Nanobody variants against a Tetrahymena cyclic nucleotide-binding domain protein

The target is a cyclic nucleotide-binding domain protein from Tetrahymena thermophila.

Target sequence, possibly a single domain: MCSGQIGDKGASGLGSGLAKCINLSNLTLSLGGNQIGDEGASGLGSALANCVILSNLTLELDGNQIGDEGASVLGFALAKCINLSNLTLNLGQNQIGAKGASDLGSGLAKCINLSNLTLHLKDNEIDAKGTSGLGSALAKCINLSNLTLNLRLNQFDAKGASGLGSALAKCINLSNLTLELEQKQFICFGL

Starting nanobody, numbered sequentially rather than by an antibody scheme: QVQLVETGGGLVQPGGSLRLSCTASGFAVSNANLRWVRQAPGKGLEWLSGIRAQTGRKTYADSVKGRFTISRDNAKNTLYLQMNSLQPDDTAVYFCAAHPAYKYGGRYYFYEPAYWGQGTQVTVSS

The two are predicted to dock like this:
Amino acid sequence: MCSGQIGDKGASGLGSGLAKCINLSNLTLSLGGNQIGDEGASGLGSALANCVILSNLTLELDGNQIGDEGASVLGFALAKCINLSNLTLNLGQNQIGAKGASDLGSGLAKCINLSNLTLHLKDNEIDAKGTSGLGSALAKCINLSNLTLNLRLNQFDAKGASGLGSALAKCINLSNLTLELEQKQFICFGL
Amino acid sequence: QVQLVETGGGLVQPGGSLRLSCTASGFAVSNANLRWVRQAPGKGLEWLSGIRAQTGRKTYADSVKGRFTISRDNAKNTLYLQMNSLQPDDTAVYFCAAHPAYKYGGRYYFYEPAYWGQGTQVTVSS
Repeated sequence: MCSGQIGDKGASGLGSGLAKCINLSNLTLSLGGNQIGDEGASGLGSALANCVILSNLTLELDGNQIGDEGASVLGFALAKCINLSNLTLNLGQNQIGAKGASDLGSGLAKCINLSNLTLHLKDNEIDAKGTSGLGSALAKCINLSNLTLNLRLNQFDAKGASGLGSALAKCINLSNLTLELEQKQFICFGL
Repeated sequence: QVQLVETGGGLVQPGGSLRLSCTASGFAVSNANLRWVRQAPGKGLEWLSGIRAQTGRKTYADSVKGRFTISRDNAKNTLYLQMNSLQPDDTAVYFCAAHPAYKYGGRYYFYEPAYWGQGTQVTVSS
């Protein structure tokens, strides 16, 4: 039997081990598709909060079962990673809604050294309220120079997309912006 | 080859009901994040409802909550949208969409791109 399933207990156990690695400055965790829920995300977040000299993080949690609670705890944990300058966070294909998206943004806004952010939230449950909250929070990331934000296949309309664009326009130090908001594109012409 | 085909659209009077069907081929609906989206004349896309692959969690836009019901039949590989209490402003082209996954070793692997049907017209008028 081939098993790559980690689950909440596996994610928490990994977190406990990582919390002891106080000298980490670079970390890559590839945990996609592992049935990790809010409890596992909390365990990982708690560990990351102890990695105080972390400057580069790639965290792939796509295709899991993380909702608002798990996303919020990850946001709070990342707020303690004040030395973070480069972040790739993939939370695609989860169940994150408006509260989780807003709290993630608020946590990232406290990463005062963050200059490069790649945030994948594709195929979640983020509505217009969530895009507004996330946009407002990211606008406070005053040192951010490169942003990739993928919100495709969520639950907002054109007004939500416009509101997000307006909020991000306040990021006057942004040199590069990649914004994926498209809810439908590849079948507009059928075949 | 992946394909989504919508059926069940048509003309209905205000207060009426319709059931839309979306039959999938090339993937199992049980292993996809599924959604219904509509586009009214001269307007952008509006997300209506979805089902999550792993949890079966159903969500609804406020505009249709209580009137529309999303469901799936895994044996027929078909996604449904039951629409009740239809109003003239429900007039739109309705699309189903899927983000399929491959399940191997207990893990989910989502494929790019997401797939969309060609749409079915729903017209609500007196």

Nothing here was measured; all structures and effects on binding are a model's predictions.

What does R35->E do in the nanobody's CDR1? The variant is far less likely to bind, by the model. R35 forms a salt bridge with target D123, lies against target L153, and hydrogen-bonds to the backbone of L153 and N154. With glutamate, no reliable binding arrangement emerges, plausibly because a negative charge now faces an aspartate. The starting design remains the parent sequence.

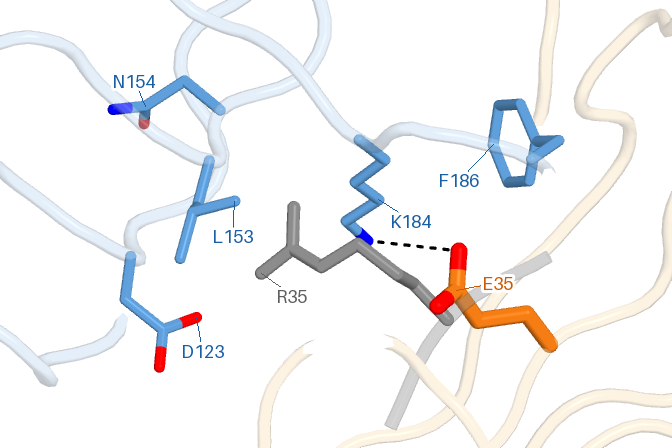
R35->E is shown with the old side chain in gray, the new one in orange, and target D123, L153, N154, K184 and F186 in blue. Throughout, dashed lines are the polar contacts of just the one model drawn; the text follows the consensus of the predictions, so the two can differ.

How does F110->Y fare in CDR3? It is predicted to bind much more weakly. The nanobody's F110 rests against target G63 and Q93. Tyrosine adds only a hydroxyl, yet the model can no longer place the nanobody with confidence. The contacts do not explain why, and the parent sequence is unchanged.

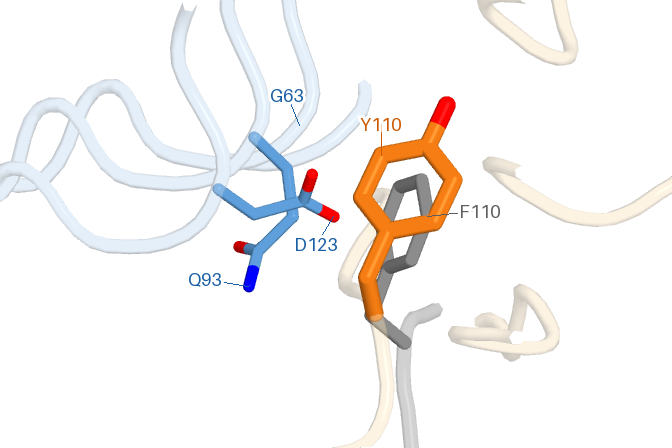
The F110->Y variant is laid onto the earlier design's pose, beside target G63, Q93 and D123.

What about K103->V, also in CDR3? This variant is predicted to bind more tightly. Neither lysine nor valine keeps a steady contact with the target, although the nanobody's H99 now packs against target D123. A branched, uncharged residue may favor a useful loop shape, but that is an inference. V103 joins the parent sequence.

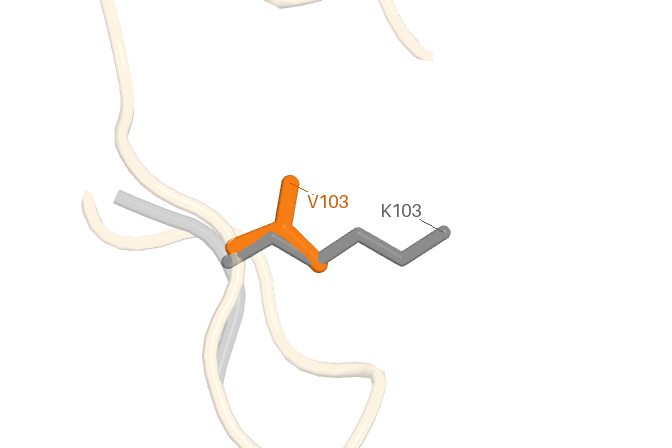
K103->V is shown with no target residue near enough to draw.

With V103 in place, what does F110->Y do? The variant is more likely to bind, by the model, and becomes the parent sequence. Tyrosine lies against target G63 and Q93 just as phenylalanine does, so the contacts do not account for the gain. The same replacement has opposite outcomes with K103 and V103 in the nanobody, which shows how much a prediction can depend on the rest of the loop.

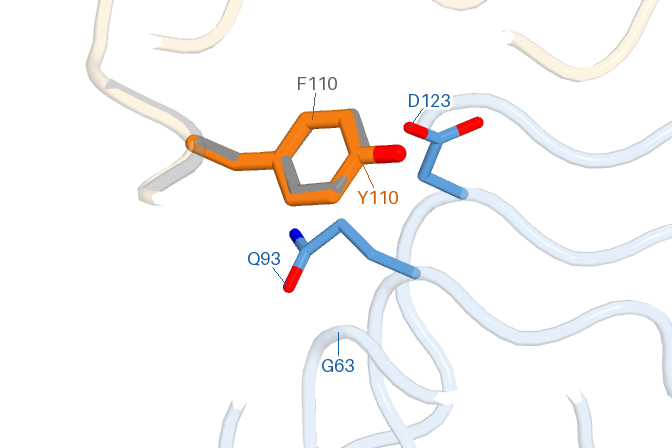
F110->Y is shown beside target G63, Q93 and D123.

What follows from shortening a CDR2 side chain with Q54->N? Predicted binding is far weaker. The nanobody's Q54 hydrogen-bonds to the backbone of target G63 and to target Q65, against which it also packs. Asparagine bonds to the backbone of target N64 instead, and nanobody H99 loses its packing against target D123. The amide seems to need glutamine's extra carbon to reach its original partners, and Q54 stays.

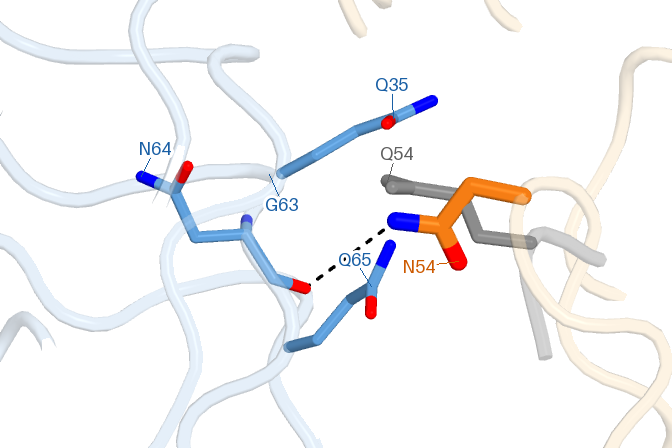
Q54->N appears with target Q35, G63, N64 and Q65.

How does the nanobody respond to A114->G in CDR3? It is much less likely to bind, by the model. Alanine's methyl group touches target L153, and without it there is no dependable model of the complex. Losing that small hydrophobic contact, loosening the backbone, or both could be responsible. The parent sequence keeps A114.

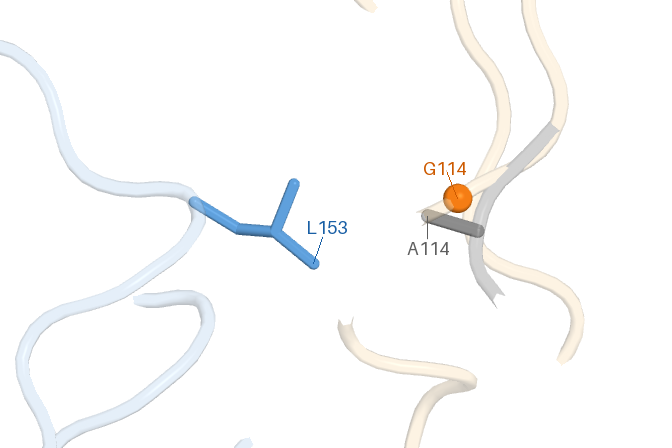
The A114->G variant is laid onto the earlier design's pose, next to target L153.

What does a larger ring, Y108->W, do in CDR3? The variant is predicted to bind more tightly. Y108 only grazes target G33, whereas W108 makes a backbone-to-backbone hydrogen bond with it. Nanobody R107 gives up its packing against target G33 for Q5 and N34, and nanobody T59 gains packing against target E125. Since the new bond uses the main chain, the ring may help by adjusting how the loop sits. W108 is carried forward alongside V103 and Y110.

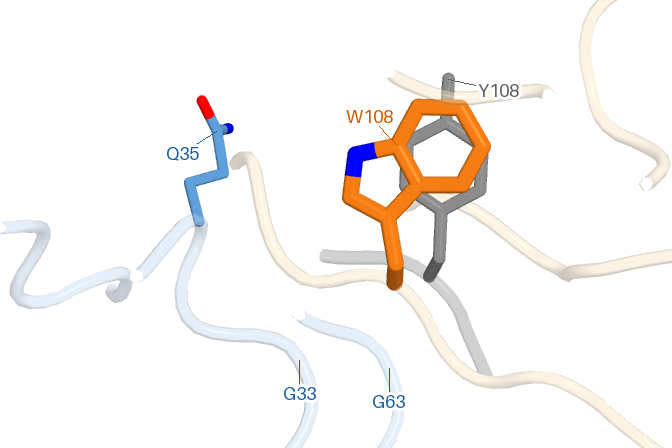
Y108->W is shown with target G33, Q35 and G63.

What is the effect of R52->H in CDR2? By the model, binding becomes far less likely. The nanobody's R52 forms a salt bridge with target D123, hydrogen-bonds to the target backbone at N94 and D123, and packs against D123 and E125. Histidine is shorter and mostly uncharged, so it probably cannot serve this acidic patch. The variant has no trustworthy pose, and R52 stays.

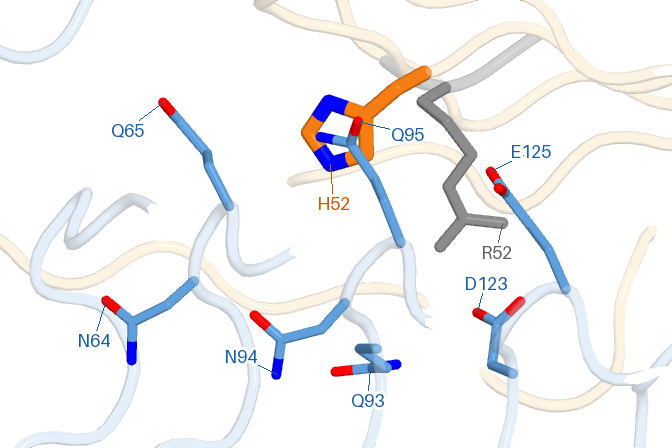
R52->H is drawn among target N64, Q65, Q93, N94, Q95, D123 and E125.

How does a neutral amide fare in CDR1, with R35->N? This variant is predicted to bind far more weakly and is set aside. The model finds no convincing placement for it. Asparagine can donate hydrogen bonds, but it has no charge to pair with target D123 and probably lacks arginine's reach to target L153 and N154. Simply avoiding a negative charge here appears insufficient.

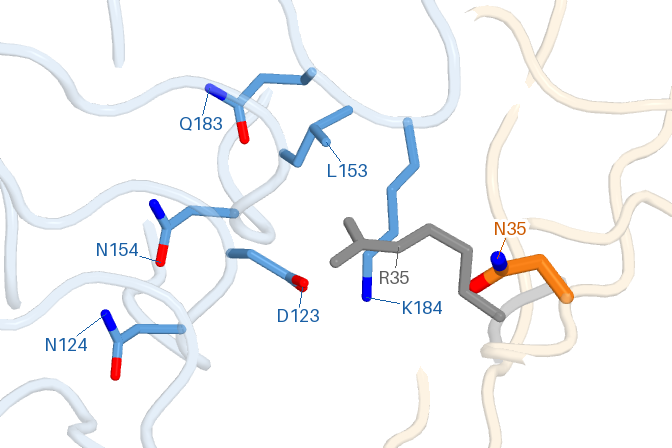
R35->N appears with target D123, N124, L153, N154, Q183 and K184.

What happens with R107->K in CDR3? The variant is about as likely to bind as the parent sequence, by the model. R107 packs against target G4, Q5 and N34, and hydrogen-bonds to N34 and the backbone of target G32. Lysine merely brushes target G4, G32, G33 and N34, and nanobody T59 loses its packing against target E125. Those contacts seem dispensable, but with no gain, R107 is retained.

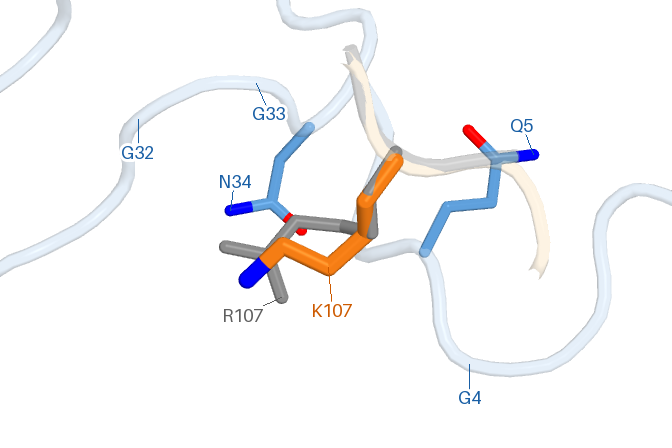
R107->K is shown near target G4, Q5, G32, G33 and N34.

What does G106->P do one position earlier? The nanobody is predicted to bind much more weakly. The backbone of G106 hydrogen-bonds to target Q35, whereas proline makes no lasting contact and the nanobody shifts on the target. Nanobody Q54 loses its hydrogen bonds to target G63 and Q65. Nanobody H99 trades packing against target Q93 for hydrogen bonds to Q93 and K122 and packing against K122. Proline's rigid ring probably distorts a turn that glycine allows, and G106 stays.

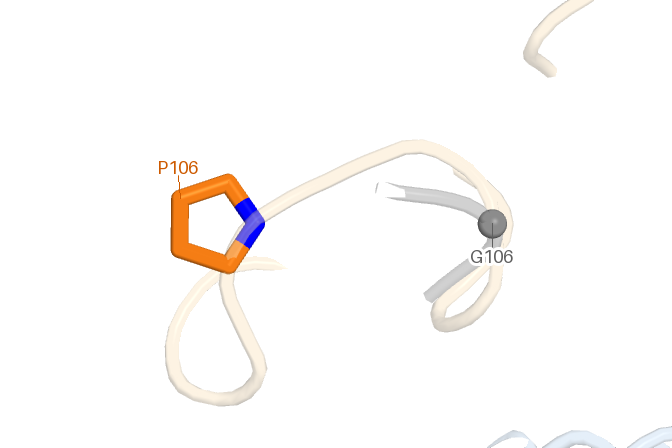
G106->P is shown with the old binder laid onto the new pose and no target residue close enough to draw.

And what if a side chain is removed, with R107->G? The variant is far less likely to bind, by the model, and is not kept. Arginine's contacts with target G4, Q5, G32 and N34 give way to an uncertain pose. Because lysine is tolerated while hardly touching the target, the cause may be excess flexibility from a third consecutive glycine, after the nanobody's G105 and G106.

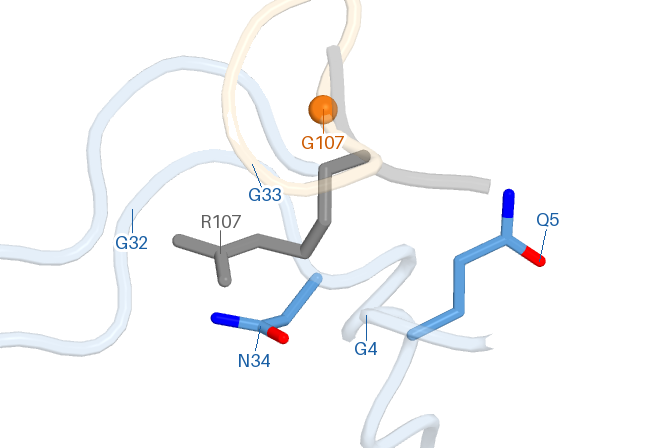
R107->G is drawn with target G4, Q5, G32, G33 and N34.

How does R107->H compare with the parent sequence? Predicted binding is essentially unchanged. Of arginine's contacts, histidine keeps only a hydrogen bond to target N34, while nanobody H99 gains packing against target K122. This fits the idea that the position needs a side chain more than it needs arginine's particular bonds. The parent sequence still carries R107.

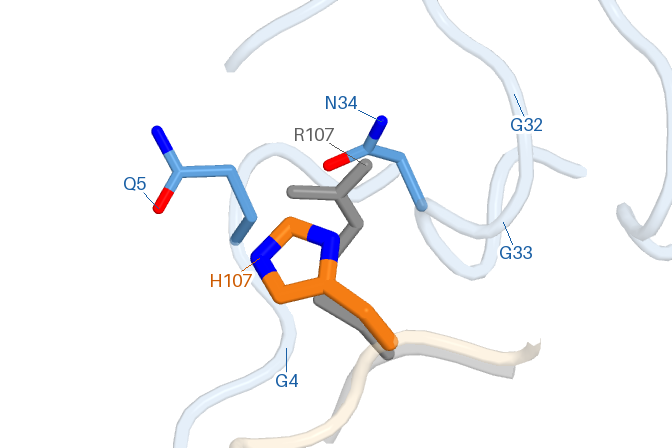
R107->H appears beside target G4, Q5, G32, G33 and N34.

What comes of H99->L in CDR3? The variant is predicted to bind about as tightly as the parent sequence. H99 packs against target Q93, D123 and L153 and hydrogen-bonds to D123. Leucine loses that bond and the L153 contact but still lies against Q93 and D123, suggesting that filling the space matters more than polarity. The replacement is not adopted.

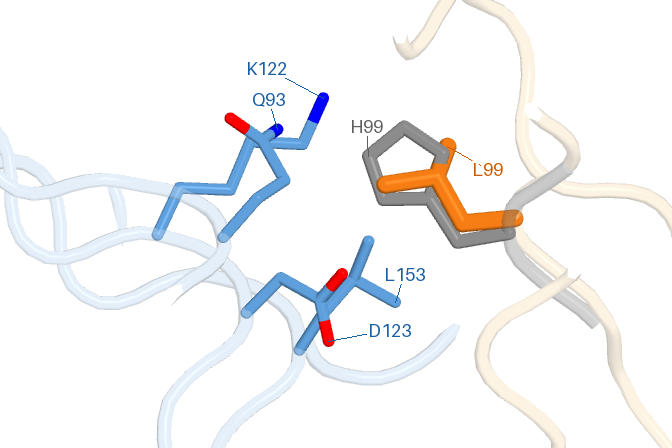
H99->L is shown with target Q93, K122, D123 and L153.

What does a ring do in CDR1, with R35->H? It makes the nanobody much less likely to bind, by the model. No well-defined complex takes the place of the one in which arginine engages target D123, L153 and N154. Histidine is probably too short and too seldom charged to link them, and R35 remains.

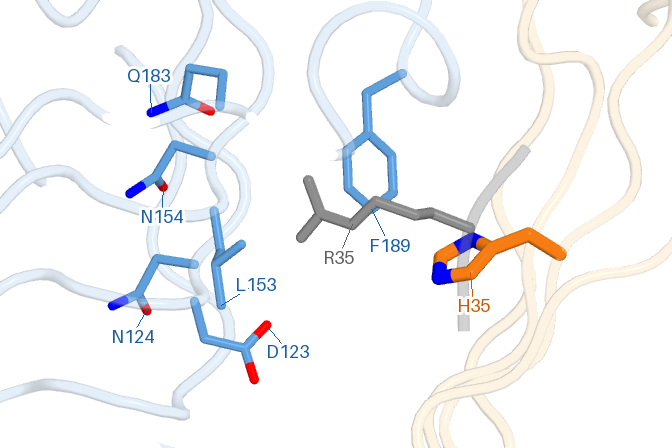
R35->H is drawn with target D123, N124, L153, N154, Q183 and F189.

How does R35->K, which keeps the positive charge, perform? It is predicted to bind far more weakly, and the parent sequence stands. Lysine could in principle pair with target D123, yet its modelled pose is unreliable. Arginine's broad guanidinium group can offer hydrogen bonds in several directions, and a single amino group probably cannot hold both D123 and the target backbone at L153 and N154.

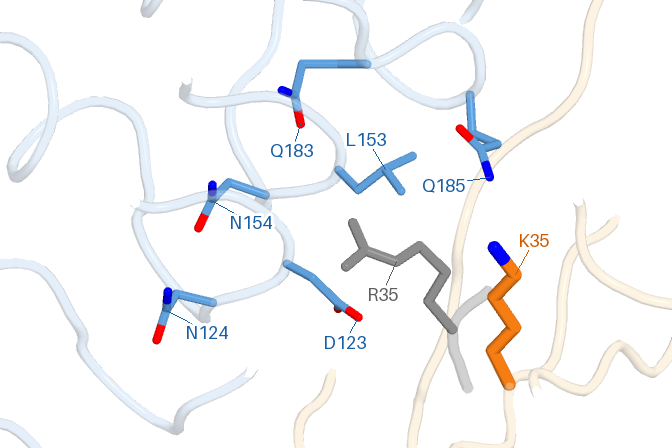
R35->K appears with target D123, N124, L153, N154, Q183 and Q185.

What about an aromatic replacement in CDR2, R52->Y? By the model, this variant is far less likely to bind, so it is dropped. Tyrosine has bulk and a hydroxyl but cannot reproduce arginine's salt bridge to target D123, and the nanobody's placement becomes uncertain. As with histidine, the likely shortfall is in positive charge and in donors for the target backbone at N94 and D123.

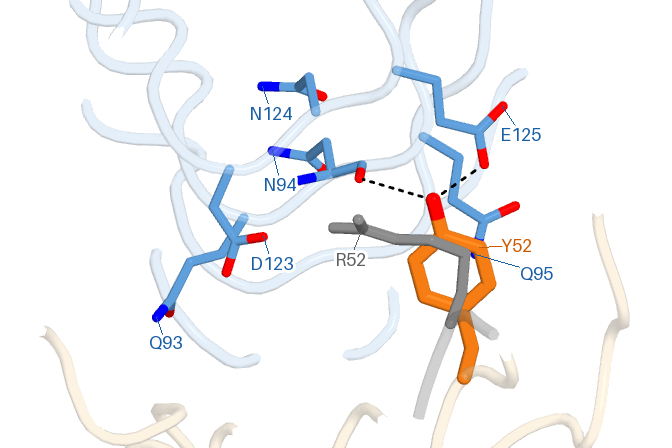
R52->Y is shown among target Q93, N94, Q95, D123, N124 and E125.

What does the nonpolar replacement Q54->L do in CDR2? The variant is predicted to bind much more weakly and is not kept. Leucine still rests against target Q65 but cannot make glutamine's hydrogen bonds to Q65 and the backbone of target G63. Elsewhere, nanobody R35 loses its bond to target N154, and nanobody T59 and H99 lose their packing against target E125 and L153, respectively. Together with the asparagine variant, this suggests that both length and a polar tip are needed.

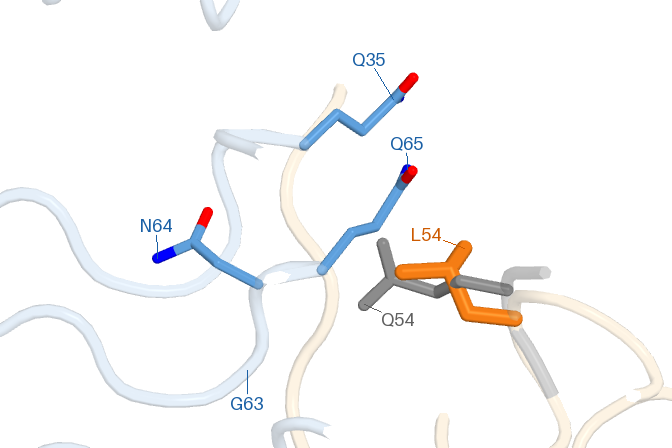
Q54->L is drawn beside target Q35, G63, N64 and Q65.

Which design comes out best overall? It carries K103->V, Y108->W and F110->Y, all in CDR3. It is predicted to bind far more tightly than the starting nanobody, and its interface is modelled with confidence.

Its sequence is: QVQLVETGGGLVQPGGSLRLSCTASGFAVSNANLRWVRQAPGKGLEWLSGIRAQTGRKTYADSVKGRFTISRDNAKNTLYLQMNSLQPDDTAVYFCAAHPAYVYGGRWYYYEPAYWGQGTQVTVSS

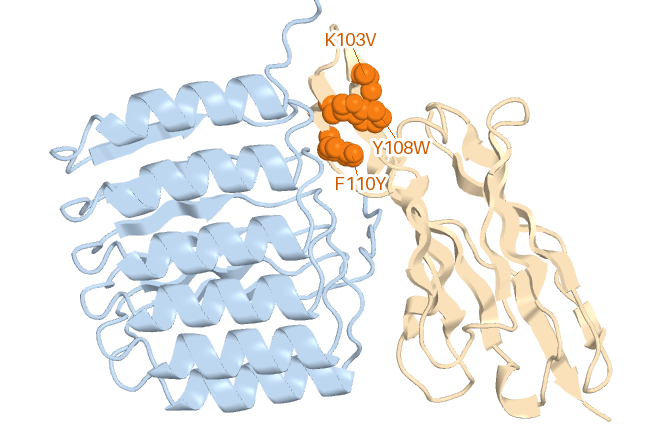
The whole final complex has the target in pale blue, the nanobody in pale orange, and the side chains from K103->V, Y108->W and F110->Y as orange spheres.

What does this target want from a binder? The predictions favor arginine at nanobody positions 35 and 52, each pairing with target D123 while bonding to nearby loop backbone. They also favor glutamine at nanobody position 54, long and polar enough to bond with target G63 and Q65, and alanine at 114 against target L153. Further modelled contacts, whose importance is untested, include salt bridges from nanobody R57 and E112 to target E125 and K122, and the packing of framework L45, W47, F95 and W116 against target Q155, Q183 or K184.

In the nanobody's CDR3, the predictions favor valine at 103, glycine at 106, tryptophan at 108 by target G33, and tyrosine at 110 against target G63 and Q93, with the tyrosine helping only once V103 is present. There is latitude at 99, where leucine matches histidine, and at 107, where lysine or histidine matches arginine. The predictions argue against replacing either arginine at target D123, even with lysine at 35, against shortening the nanobody's Q54 or making it nonpolar, and against proline at 106 or glycine at 107 or 114.